The target, ribonuclease P protein component 2 from a Candidatus Bathyarchaeota archaeon: MPERLRRRYLAIKLETEETFEKRKIINAIWDSIYQLFGEYGASKTGLSMIEHKEEKLLILRCHHKAVDMVRAAIAFITKIEDKPIAMHVIAVSGTIKALRRKITLTKGT

The starting binder, a nanobody: QVQLVESGGGLVQVGGSLRLSCVVSGSYLGPSLMGWYRQAPGKRREMVADIDYFGSAEYAGSVKGRFTISRDNAKKTSYLQMNNVKPEDTGVYYCRLGGLNAYWGQGTQVTVSS

Predicted starting complex, target first:
Amino acid sequence: MPERLRRRYLAIKLETEETFEKRKIINAIWDSIYQLFGEYGASKTGLSMIEHKEEKLLILRCHHKAVDMVRAAIAFITKIEDKPIAMHVIAVSGTIKALRRKITLTKGT
Amino acid sequence: QVQLVESGGGLVQVGGSLRLSCVVSGSYLGPSLMGWYRQAPGKRREMVADIDYFGSAEYAGSVKGRFTISRDNAKKTSYLQMNNVKPEDTGVYYCRLGGLNAYWGQGTQVTVSS
């Protein structure tokens, strides 16, 4: 029997005047996690980025128990490769479908 | 303090091969994006290849299929294997380490001669 994987999805709004490659953003998030929680903590996140078309929106996937760790790492970031950025978690959900619904409702209000 | 030292540059004939190395030293070396950039005379510095901590690589279109980037996390080293080199590959090659901060090496010259 395969192990059950419990996942969470985070939608993150990017506030910056710069354009960043998404690879550089995800790498900076890993760097932040590593600085705050070390290699052991980072190994427990299951963090990955979900492809998304919007330039100022990032969607991440992680293990359900790592959500608070990822939130803290996002809050820690004030720059990526020495260029300023602010990043805000605007929604968290158990599925991408539910996450996108939350994002749409937030924009509509 | 983080330092990046490139090696392996030099003269290579068209169609030949060259391997560049970049060793990272310093007090902090977490997950990082390791990259190689190059600058030809009179041109802007351009990305050649990069590789994330987990081994996923990306390449500039002009080198795809000819160059291979790799990394050894235990040695804190990235490698750029340059095969079937062309005159347009001539330039100074810079190692880059990226994360919250960005670091550059001093550069190593690669000259492709016919």
């Amino acid at each position: 029997m395969p192990e059950r994987l419990r996942r969470r999805y985070l939608a993150i709004k990017l506030e910056t005047e710069e354009t960043f490659e998404k690879r550089k953003i995800i790498n900076a998030i890993w760097d932040s996690i590593y600085q705050l929680f070390g290699e052991y903590g980072a190994s427990k996140t299951g963090l990955s980025m979900i492809e998304h078309k919007e330039e100022k929106l990032l969607i991440l996937r992680c293990h359900h128990k790592a959500v608070d760790m990822v939130r803290a790492a996002i809050a820690f970031i004030t720059k990526i490769e020495d260029k300023p950025i602010a990043m805000h978690v605007i929604a968290v959900s158990g599925t991408i479908k539910a996450l996108r619904r939350k994002i749409t409702l937030t924009k509509g209000t | 303090q983080v330092q990046l030292v490139e090696s392996g540059g030099g003269l290579v004939q068209v169609g030949g091969s060259l391997r560049l190395s970049c060793v990272v030293s310093g007090s902090y070396l977490g997950p990082s994006l390791m990259g190689w950039y190059r600058q030809a005379p009179g041109k802007r510095r351009e990305m050649v290849a990069d590789i994330d901590y987990f081994g996923s690589a990306e390449y500039a279109g002009s080198v795809k299929g000819r160059f291979t980037i790799s990394r050894d996390n235990a040695k804190k080293t990235s490698y750029l294997q340059m095969n079937n080199v062309k005159p347009e590959d001539t330039g100074v090659y810079y190692c880059r380490l990226g994360g919250l901060n960005a670091y550059w090496g001093q550069g190593t010259q690669v000259t492709v001669s016919s």

The site combines helical residues of the target (Arg23, Lys24, Asn27, Ala28, Trp30, Asp31, Tyr34, Gln35 and Phe76) with loop residues (Glu21, Ile77 and Lys79 to Asp82). The binder's CDR1 lies against the helical part, CDR2 sits near Arg23 and Trp30, and CDR3 reaches the loop around Glu81. Numbering is sequential along each chain, with no antibody scheme. All structures and binding effects here are computed, not measured.

Each mutant is made from the best design so far, called the template, and compared with it. Edits always refer to the binder.

True or false: Gly99Leu strengthens binding to the target? False; predicted binding gets weaker. In CDR3, Gly99 offers only a backbone hydrogen bond to the target's Glu81. Leucine keeps it and adds contacts with Lys24, Asn27, Ala28, Asp31 and Ile80. However, the binder's Tyr28 and Leu33 lose hydrogen bonds and its Glu58 loses a salt bridge, suggesting that the extra bulk unsettles the other loops.

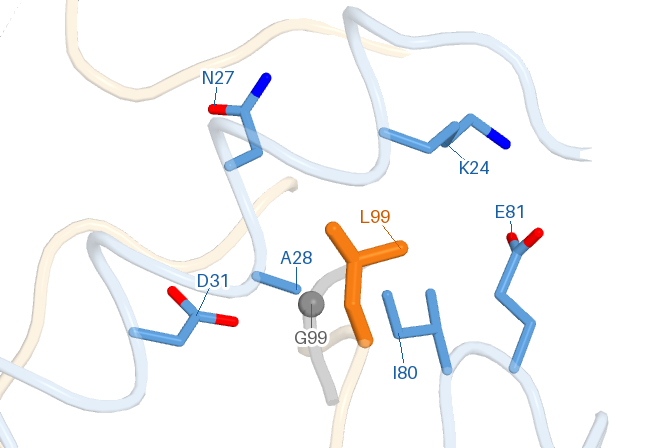
Gly99Leu near the target's Lys24, Asn27, Ala28, Asp31, Ile80 and Glu81, with the old side chain gray, the new one orange and target residues blue. The close-ups each come from a single predicted structure, whose polar contacts are dashed; the description keeps to bonds found in a majority of the models.

Is Asp50Tyr favourable or unfavourable for binding? Unfavourable, by prediction. Asp50 in CDR2 forms a salt bridge with the target's Arg23, whereas tyrosine hydrogen-bonds to Glu21. The neutral bond is probably poor compensation for the lost charge pair.

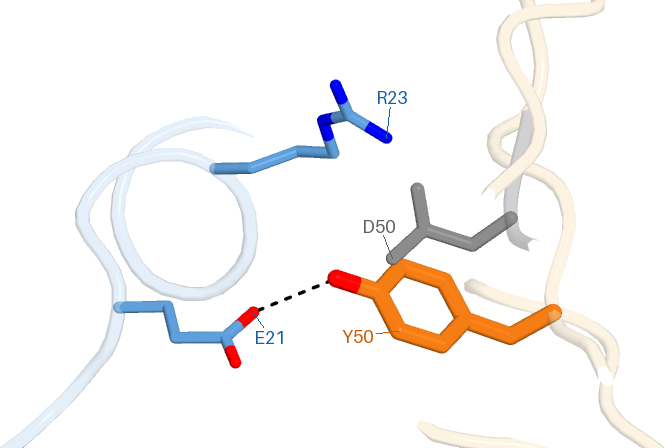
Asp50Tyr with the target's Glu21 and Arg23.

Is binding better after Asp52Glu/Phe54Tyr, or not? It is predicted to be far worse. In the template's CDR2, Asp52 grazes the target's Arg23 and Phe54 rests against Trp30. Both edits look conservative, yet the mutant cannot be placed reliably on the target. The contacts do not show why, or which edit is responsible.

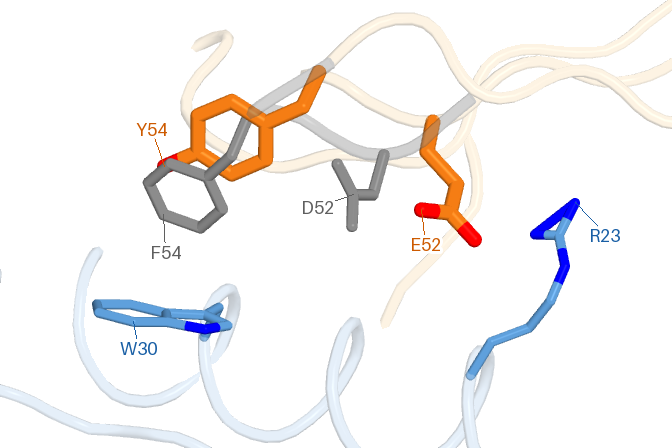
Asp52Glu/Phe54Tyr with the target's Arg23 and Trp30.

Should we expect Leu33Phe to leave binding intact, or change it? Expect a change for the better. Leu33 in CDR1 touches the target's Lys24 and bonds to Asn27 through its backbone. Phenylalanine lies against Arg23, Lys24 and Asn27, and the binder's Asp50 gains a salt bridge to Lys24. A flat ring plausibly suits the long carbon stems of these basic residues, outweighing the backbone hydrogen bonds lost at binder positions 33, 56 and 98. This mutant becomes the template.

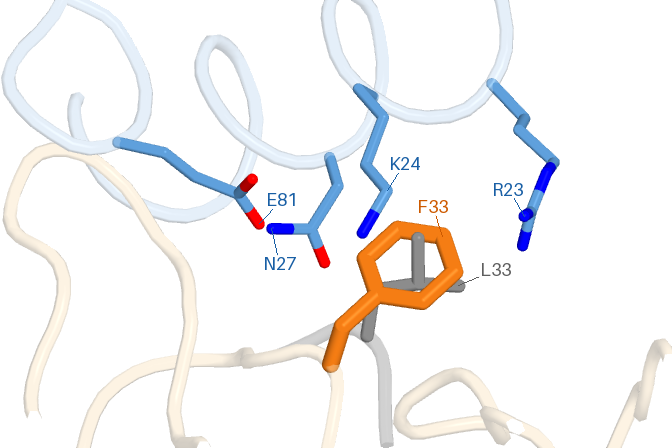
Leu33Phe with the target's Arg23, Lys24, Asn27 and Glu81.

What does Phe33Asp do to the strength of the complex? It greatly weakens the modelled complex. An acid might seem a natural partner for the target's Arg23 and Lys24, but no dependable binding arrangement emerges. The likely lesson is that this position needs nonpolar surface, which a short, charged side chain cannot supply.

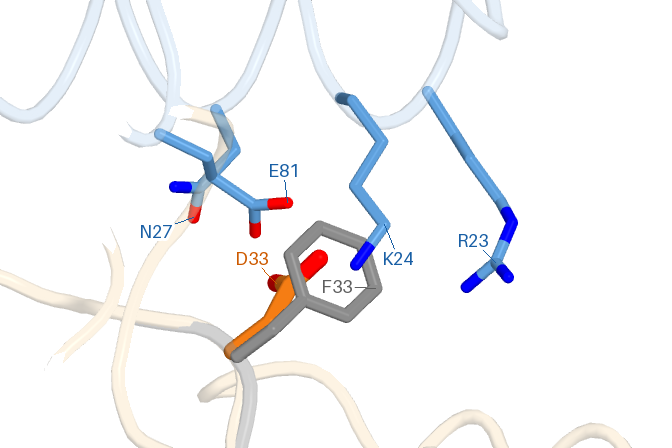
Phe33Asp laid onto the earlier design's pose, with the target's Arg23, Lys24, Asn27 and Glu81.

Does Gly30Asn/Gly98Gln improve complementarity at the interface? No, predicted binding worsens sharply. Gly30 in CDR1 only brushes the target's Asp31, as Gly98 in CDR3 does Asn27 and Glu81. With both replaced, the binder's placement becomes uncertain. Either glycine may provide room or a backbone bend that its loop needs, but the paired edits cannot tell us which.

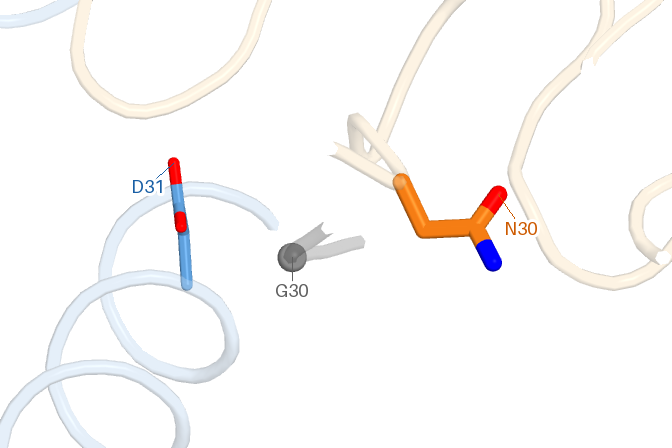
Gly30Asn laid onto the earlier design's pose, with the target's Asp31.

True or false: Gly99Ser strengthens binding to the target? True, predicted binding improves. Serine keeps glycine's backbone bond to the target's Glu81 and adds hydrogen bonds to Asn27 and Asp31. Elsewhere, the binder's Ser32 gains a backbone bond to Asn27, while Leu100 loses one to Asp31. A small hydroxyl side chain seems to satisfy these polar neighbours without the crowding suspected for leucine. Ser99 joins Phe33 in the template.

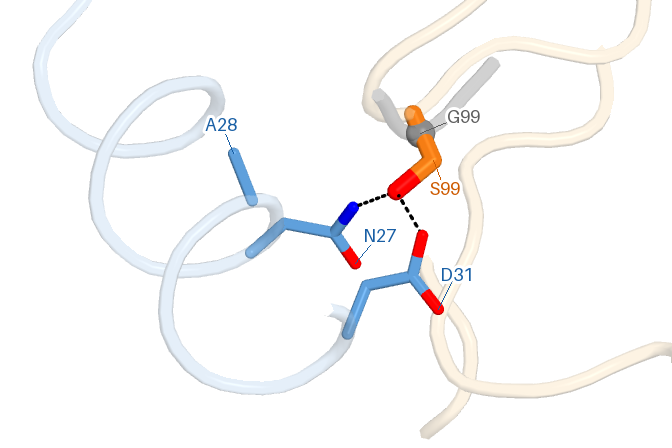
Gly99Ser with the target's Asn27, Ala28 and Asp31.

Is Leu100Ser favourable or unfavourable for binding? Strongly unfavourable in the prediction. Leu100 in CDR3 nestles against the target's Ala28, Phe76 and Ile77, while its backbone bonds to Glu81 and Asp82. The serine mutant finds no trustworthy position. Leucine probably acts as a hydrophobic anchor, a job for which serine is too small and polar.

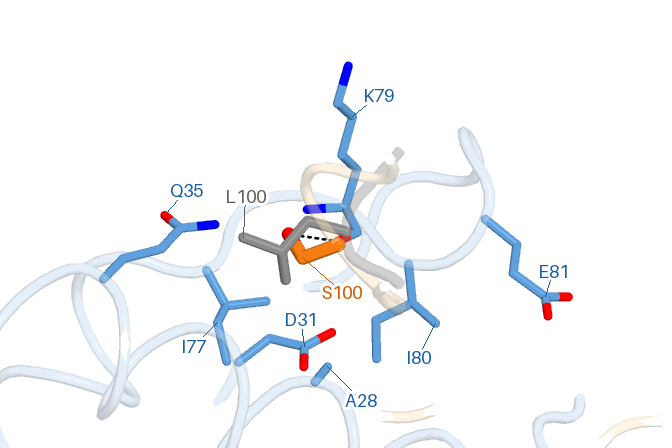
Leu100Ser with the target's Ala28, Asp31, Gln35, Ile77 and Lys79 to Glu81.

Is binding better after Arg96Ile, or not? It is computed to be worse. Arg96, at the base of CDR3, forms a salt bridge with the target's Glu81. Isoleucine, shorter and uncharged, makes no lasting contact with the target, so the lost bridge is the simplest explanation.

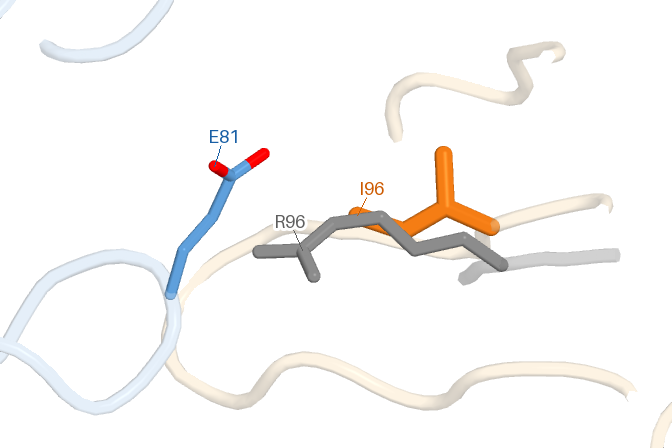
Arg96Ile with the target's Glu81.

Should we expect Ala102Tyr to leave binding intact, or change it? Expect a large change for the worse. Ala102 in CDR3 touches the target's Glu81 and makes a backbone bond to Asp82. Tyrosine touches both but loses that bond, and the binder shifts, giving up hydrogen bonds from its Ser32 to Asn27 and its Asn101 to Lys79. The ring appears too bulky for the original arrangement.

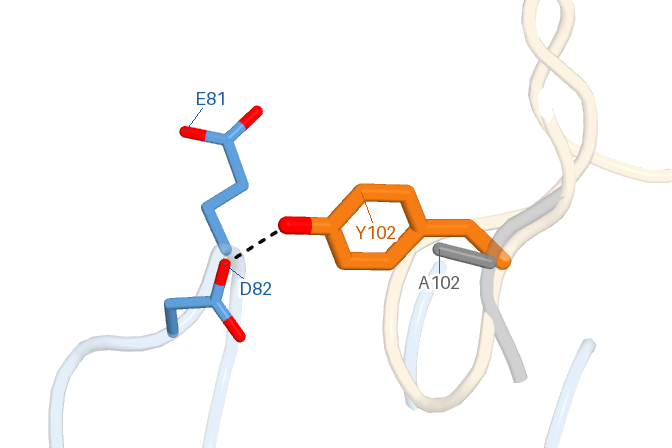
Ala102Tyr with the target's Glu81 and Asp82, the old binder laid onto the new pose.

What does Phe33Thr/Glu58Asp do to the strength of the complex? It is predicted to weaken it severely. Threonine removes the ring that covers the target's Arg23, Lys24 and Asn27, while aspartate shortens the CDR2 acid that pairs with Arg23. The mutant has no well-defined binding mode. Both edits could loosen the hold on Arg23, and their shares cannot be separated.

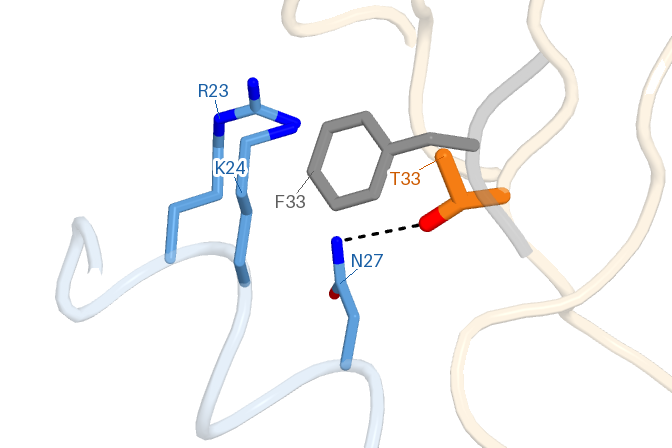
Phe33Thr with the target's Arg23, Lys24 and Asn27.

Does Tyr28Val/Phe33Trp improve complementarity at the interface? No, modelled binding is much worse. Tyr28 in CDR1 leans on the target's Tyr34, whereas valine has no consistent partner. Tryptophan keeps contact with Lys24 and hydrogen-bonds to Glu81, but leaves Arg23 and Asn27. The binder's Ser32 and Ser99 also lose their bonds to Asn27. The larger ring may sit differently, though the valine could equally be at fault.

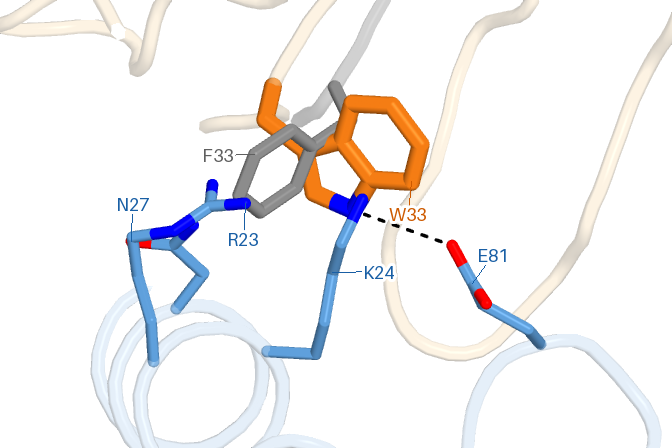
Phe33Trp with the target's Arg23, Lys24, Asn27 and Glu81.

True or false: Asn101Ser/Ala102Val strengthens binding to the target? True, computed binding improves. In CDR3, serine keeps asparagine's hydrogen bond to the target's Lys79, and valine keeps alanine's contact with Glu81 and backbone bond to Asp82. Meanwhile, the binder's Leu100 loses contact with Phe76, and its Arg96 comes near the like-charged Lys24. These contacts do not explain the gain, and neither edit can be credited alone. Both enter the template.

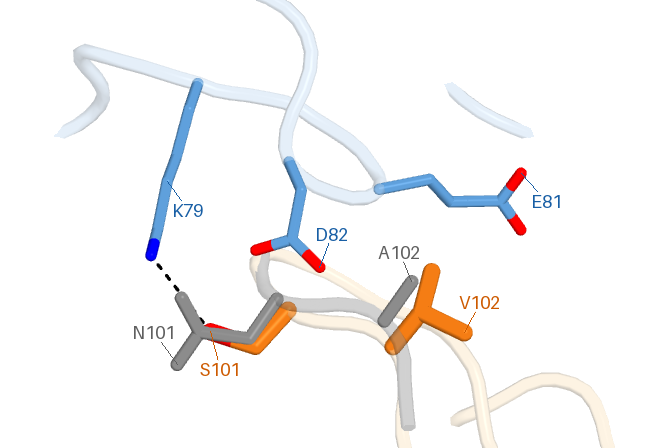
Asn101Ser/Ala102Val with the target's Lys79, Glu81 and Asp82.

Is Phe54Leu favourable or unfavourable for binding? Unfavourable, as modelled. By now Phe54 only skims the target's Trp30, and leucine has no stable contact. The binder's Asp52 gains a salt bridge to Arg23 and its Tyr53 a backbone bond to Asn27, but Pro31 loses Trp30 and Asp31, and Ser32 loses Asn27. The ring may therefore help to position neighbouring CDR1.

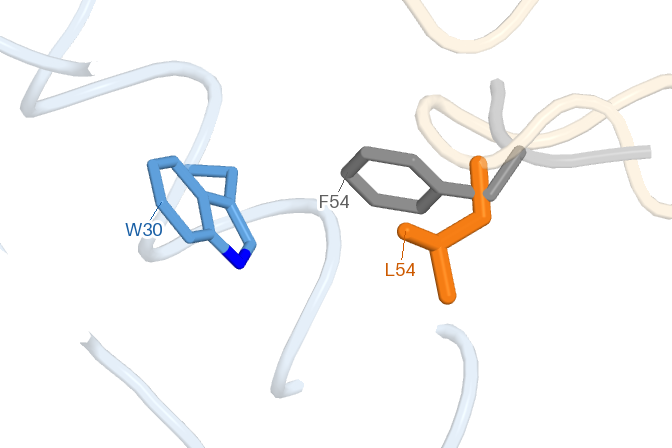
Phe54Leu with the target's Trp30.

Is binding better after Gly30Ile, or not? The prediction is that it is worse. Glycine lies at the fringe of the target's Asp31 and Tyr34, and isoleucine retains only a faint contact with Asp31. So small a change explains little, although a need for glycine's flexibility would fit both this mutant and the one containing Gly30Asn.

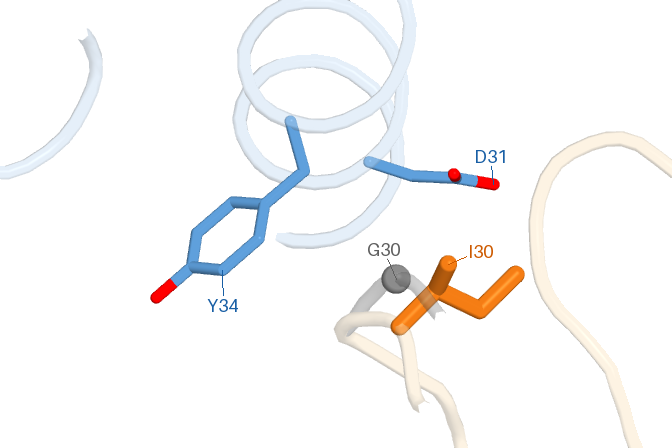
Gly30Ile with the target's Asp31 and Tyr34.

Should we expect Val102Met to leave binding intact, or change it? Expect a change for the worse. Like valine, methionine touches the target's Glu81 and bonds to Asp82 through its backbone, so the contacts offer no explanation. Taken with the tyrosine mutant, the result suggests that this position prefers a compact side chain.

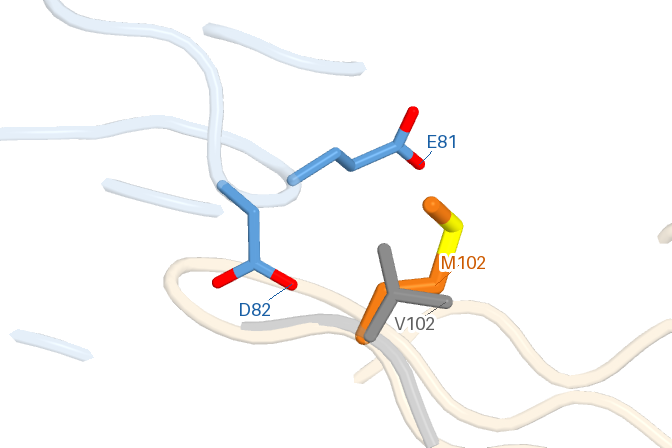
Val102Met with the target's Glu81 and Asp82.

What does Ser99His do to the strength of the complex? It weakens the predicted complex. Histidine retains hydrogen bonds to the target's Asp31 and the Glu81 backbone but loses the one to Asn27, and the binder's Leu100 loses contact with Ala28. The ring seems too large to link both polar partners and leave the neighbouring leucine seated.

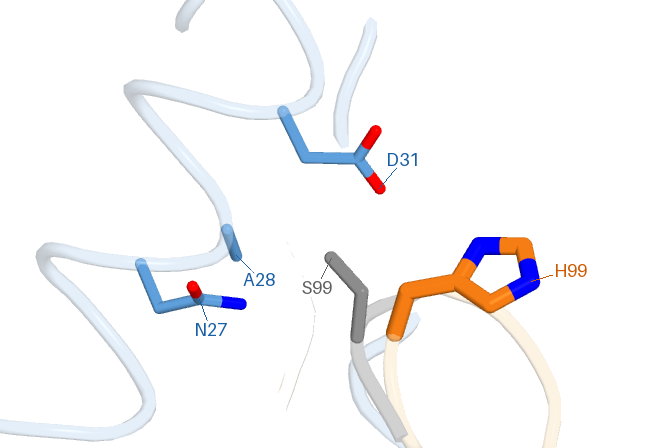
Ser99His with the target's Asn27, Ala28 and Asp31.

Does Ser99Thr improve complementarity at the interface? No, predicted binding worsens. Threonine also has a hydroxyl, yet it bonds to neither Asn27 nor Asp31 of the target, keeping only the backbone link to Glu81. Its extra methyl group probably prevents the hydroxyl from pointing the way serine's does.

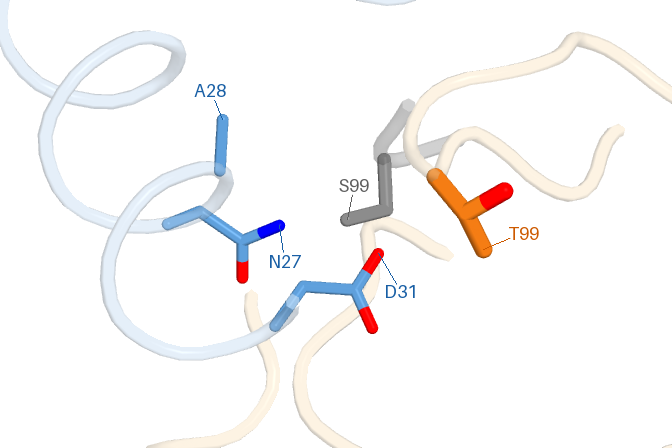
Ser99Thr with the target's Asn27, Ala28 and Asp31.

True or false: Leu100Phe/Val102Ala strengthens binding to the target? False; predicted binding gets far weaker. The template's Leu100 sits against the target's Ala28 and Ile77, and its Val102 against Glu81, but the mutant cannot be positioned with any certainty. Earlier templates tolerate Ala102, so suspicion falls on phenylalanine overfilling the leucine's space, although that edit is not tested alone.

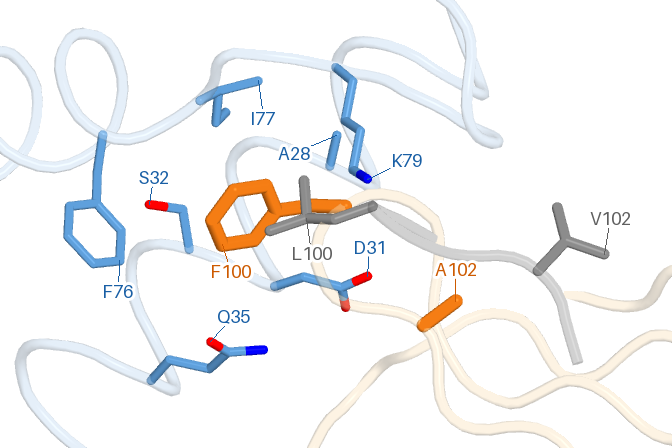
Leu100Phe/Val102Ala with the target's Ala28, Asp31, Ser32, Gln35, Phe76, Ile77 and Lys79.

The best design overall carries Leu33Phe/Gly99Ser/Asn101Ser/Ala102Val. It is predicted to bind far better than the starting nanobody, and its interface is modelled with confidence.

Its sequence is: QVQLVESGGGLVQVGGSLRLSCVVSGSYLGPSFMGWYRQAPGKRREMVADIDYFGSAEYAGSVKGRFTISRDNAKKTSYLQMNNVKPEDTGVYYCRLGSLSVYWGQGTQVTVSS

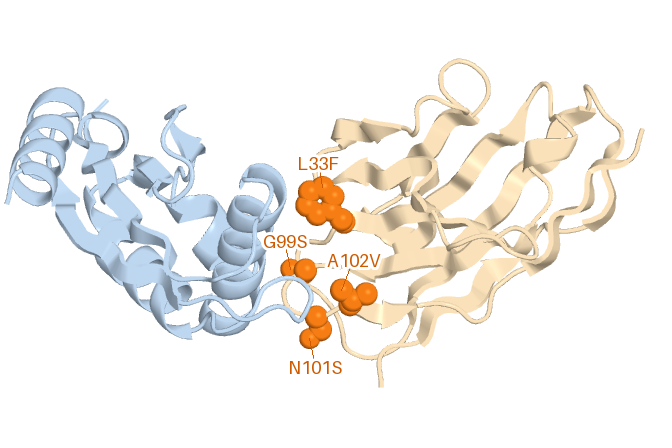
The whole final complex, with the target pale blue, the binder pale orange and side chains that differ from the start as orange spheres.

What, then, does this target want from a binder? Along the helical part of the site, the predictions favour phenylalanine at binder position 33, spread across the target's Arg23, Lys24 and Asn27, and serine at 99, linking Asn27 and Asp31. They favour leucine at 100 as a hydrophobic anchor against Ala28 and Ile77, with the CDR3 backbone bonded to Glu81 and Asp82. Beside it, they prefer serine at 101 facing Lys79 and valine at 102 against Glu81, taken as a pair.

Complementary charges surround this core: the binder's Asp50 pairs with Arg23 and Lys24, its Glu58 with Arg23, and its Arg96 with Glu81. The binder's Pro31 covers Trp30, Asp31 and Tyr34, and Gly30 and Phe54 appear worth keeping despite their light contacts. The predictions argue against removing the charges at 50 or 96, putting small polar residues at 33 or 100, exceeding serine's size at 99, or placing long or bulky side chains at 102.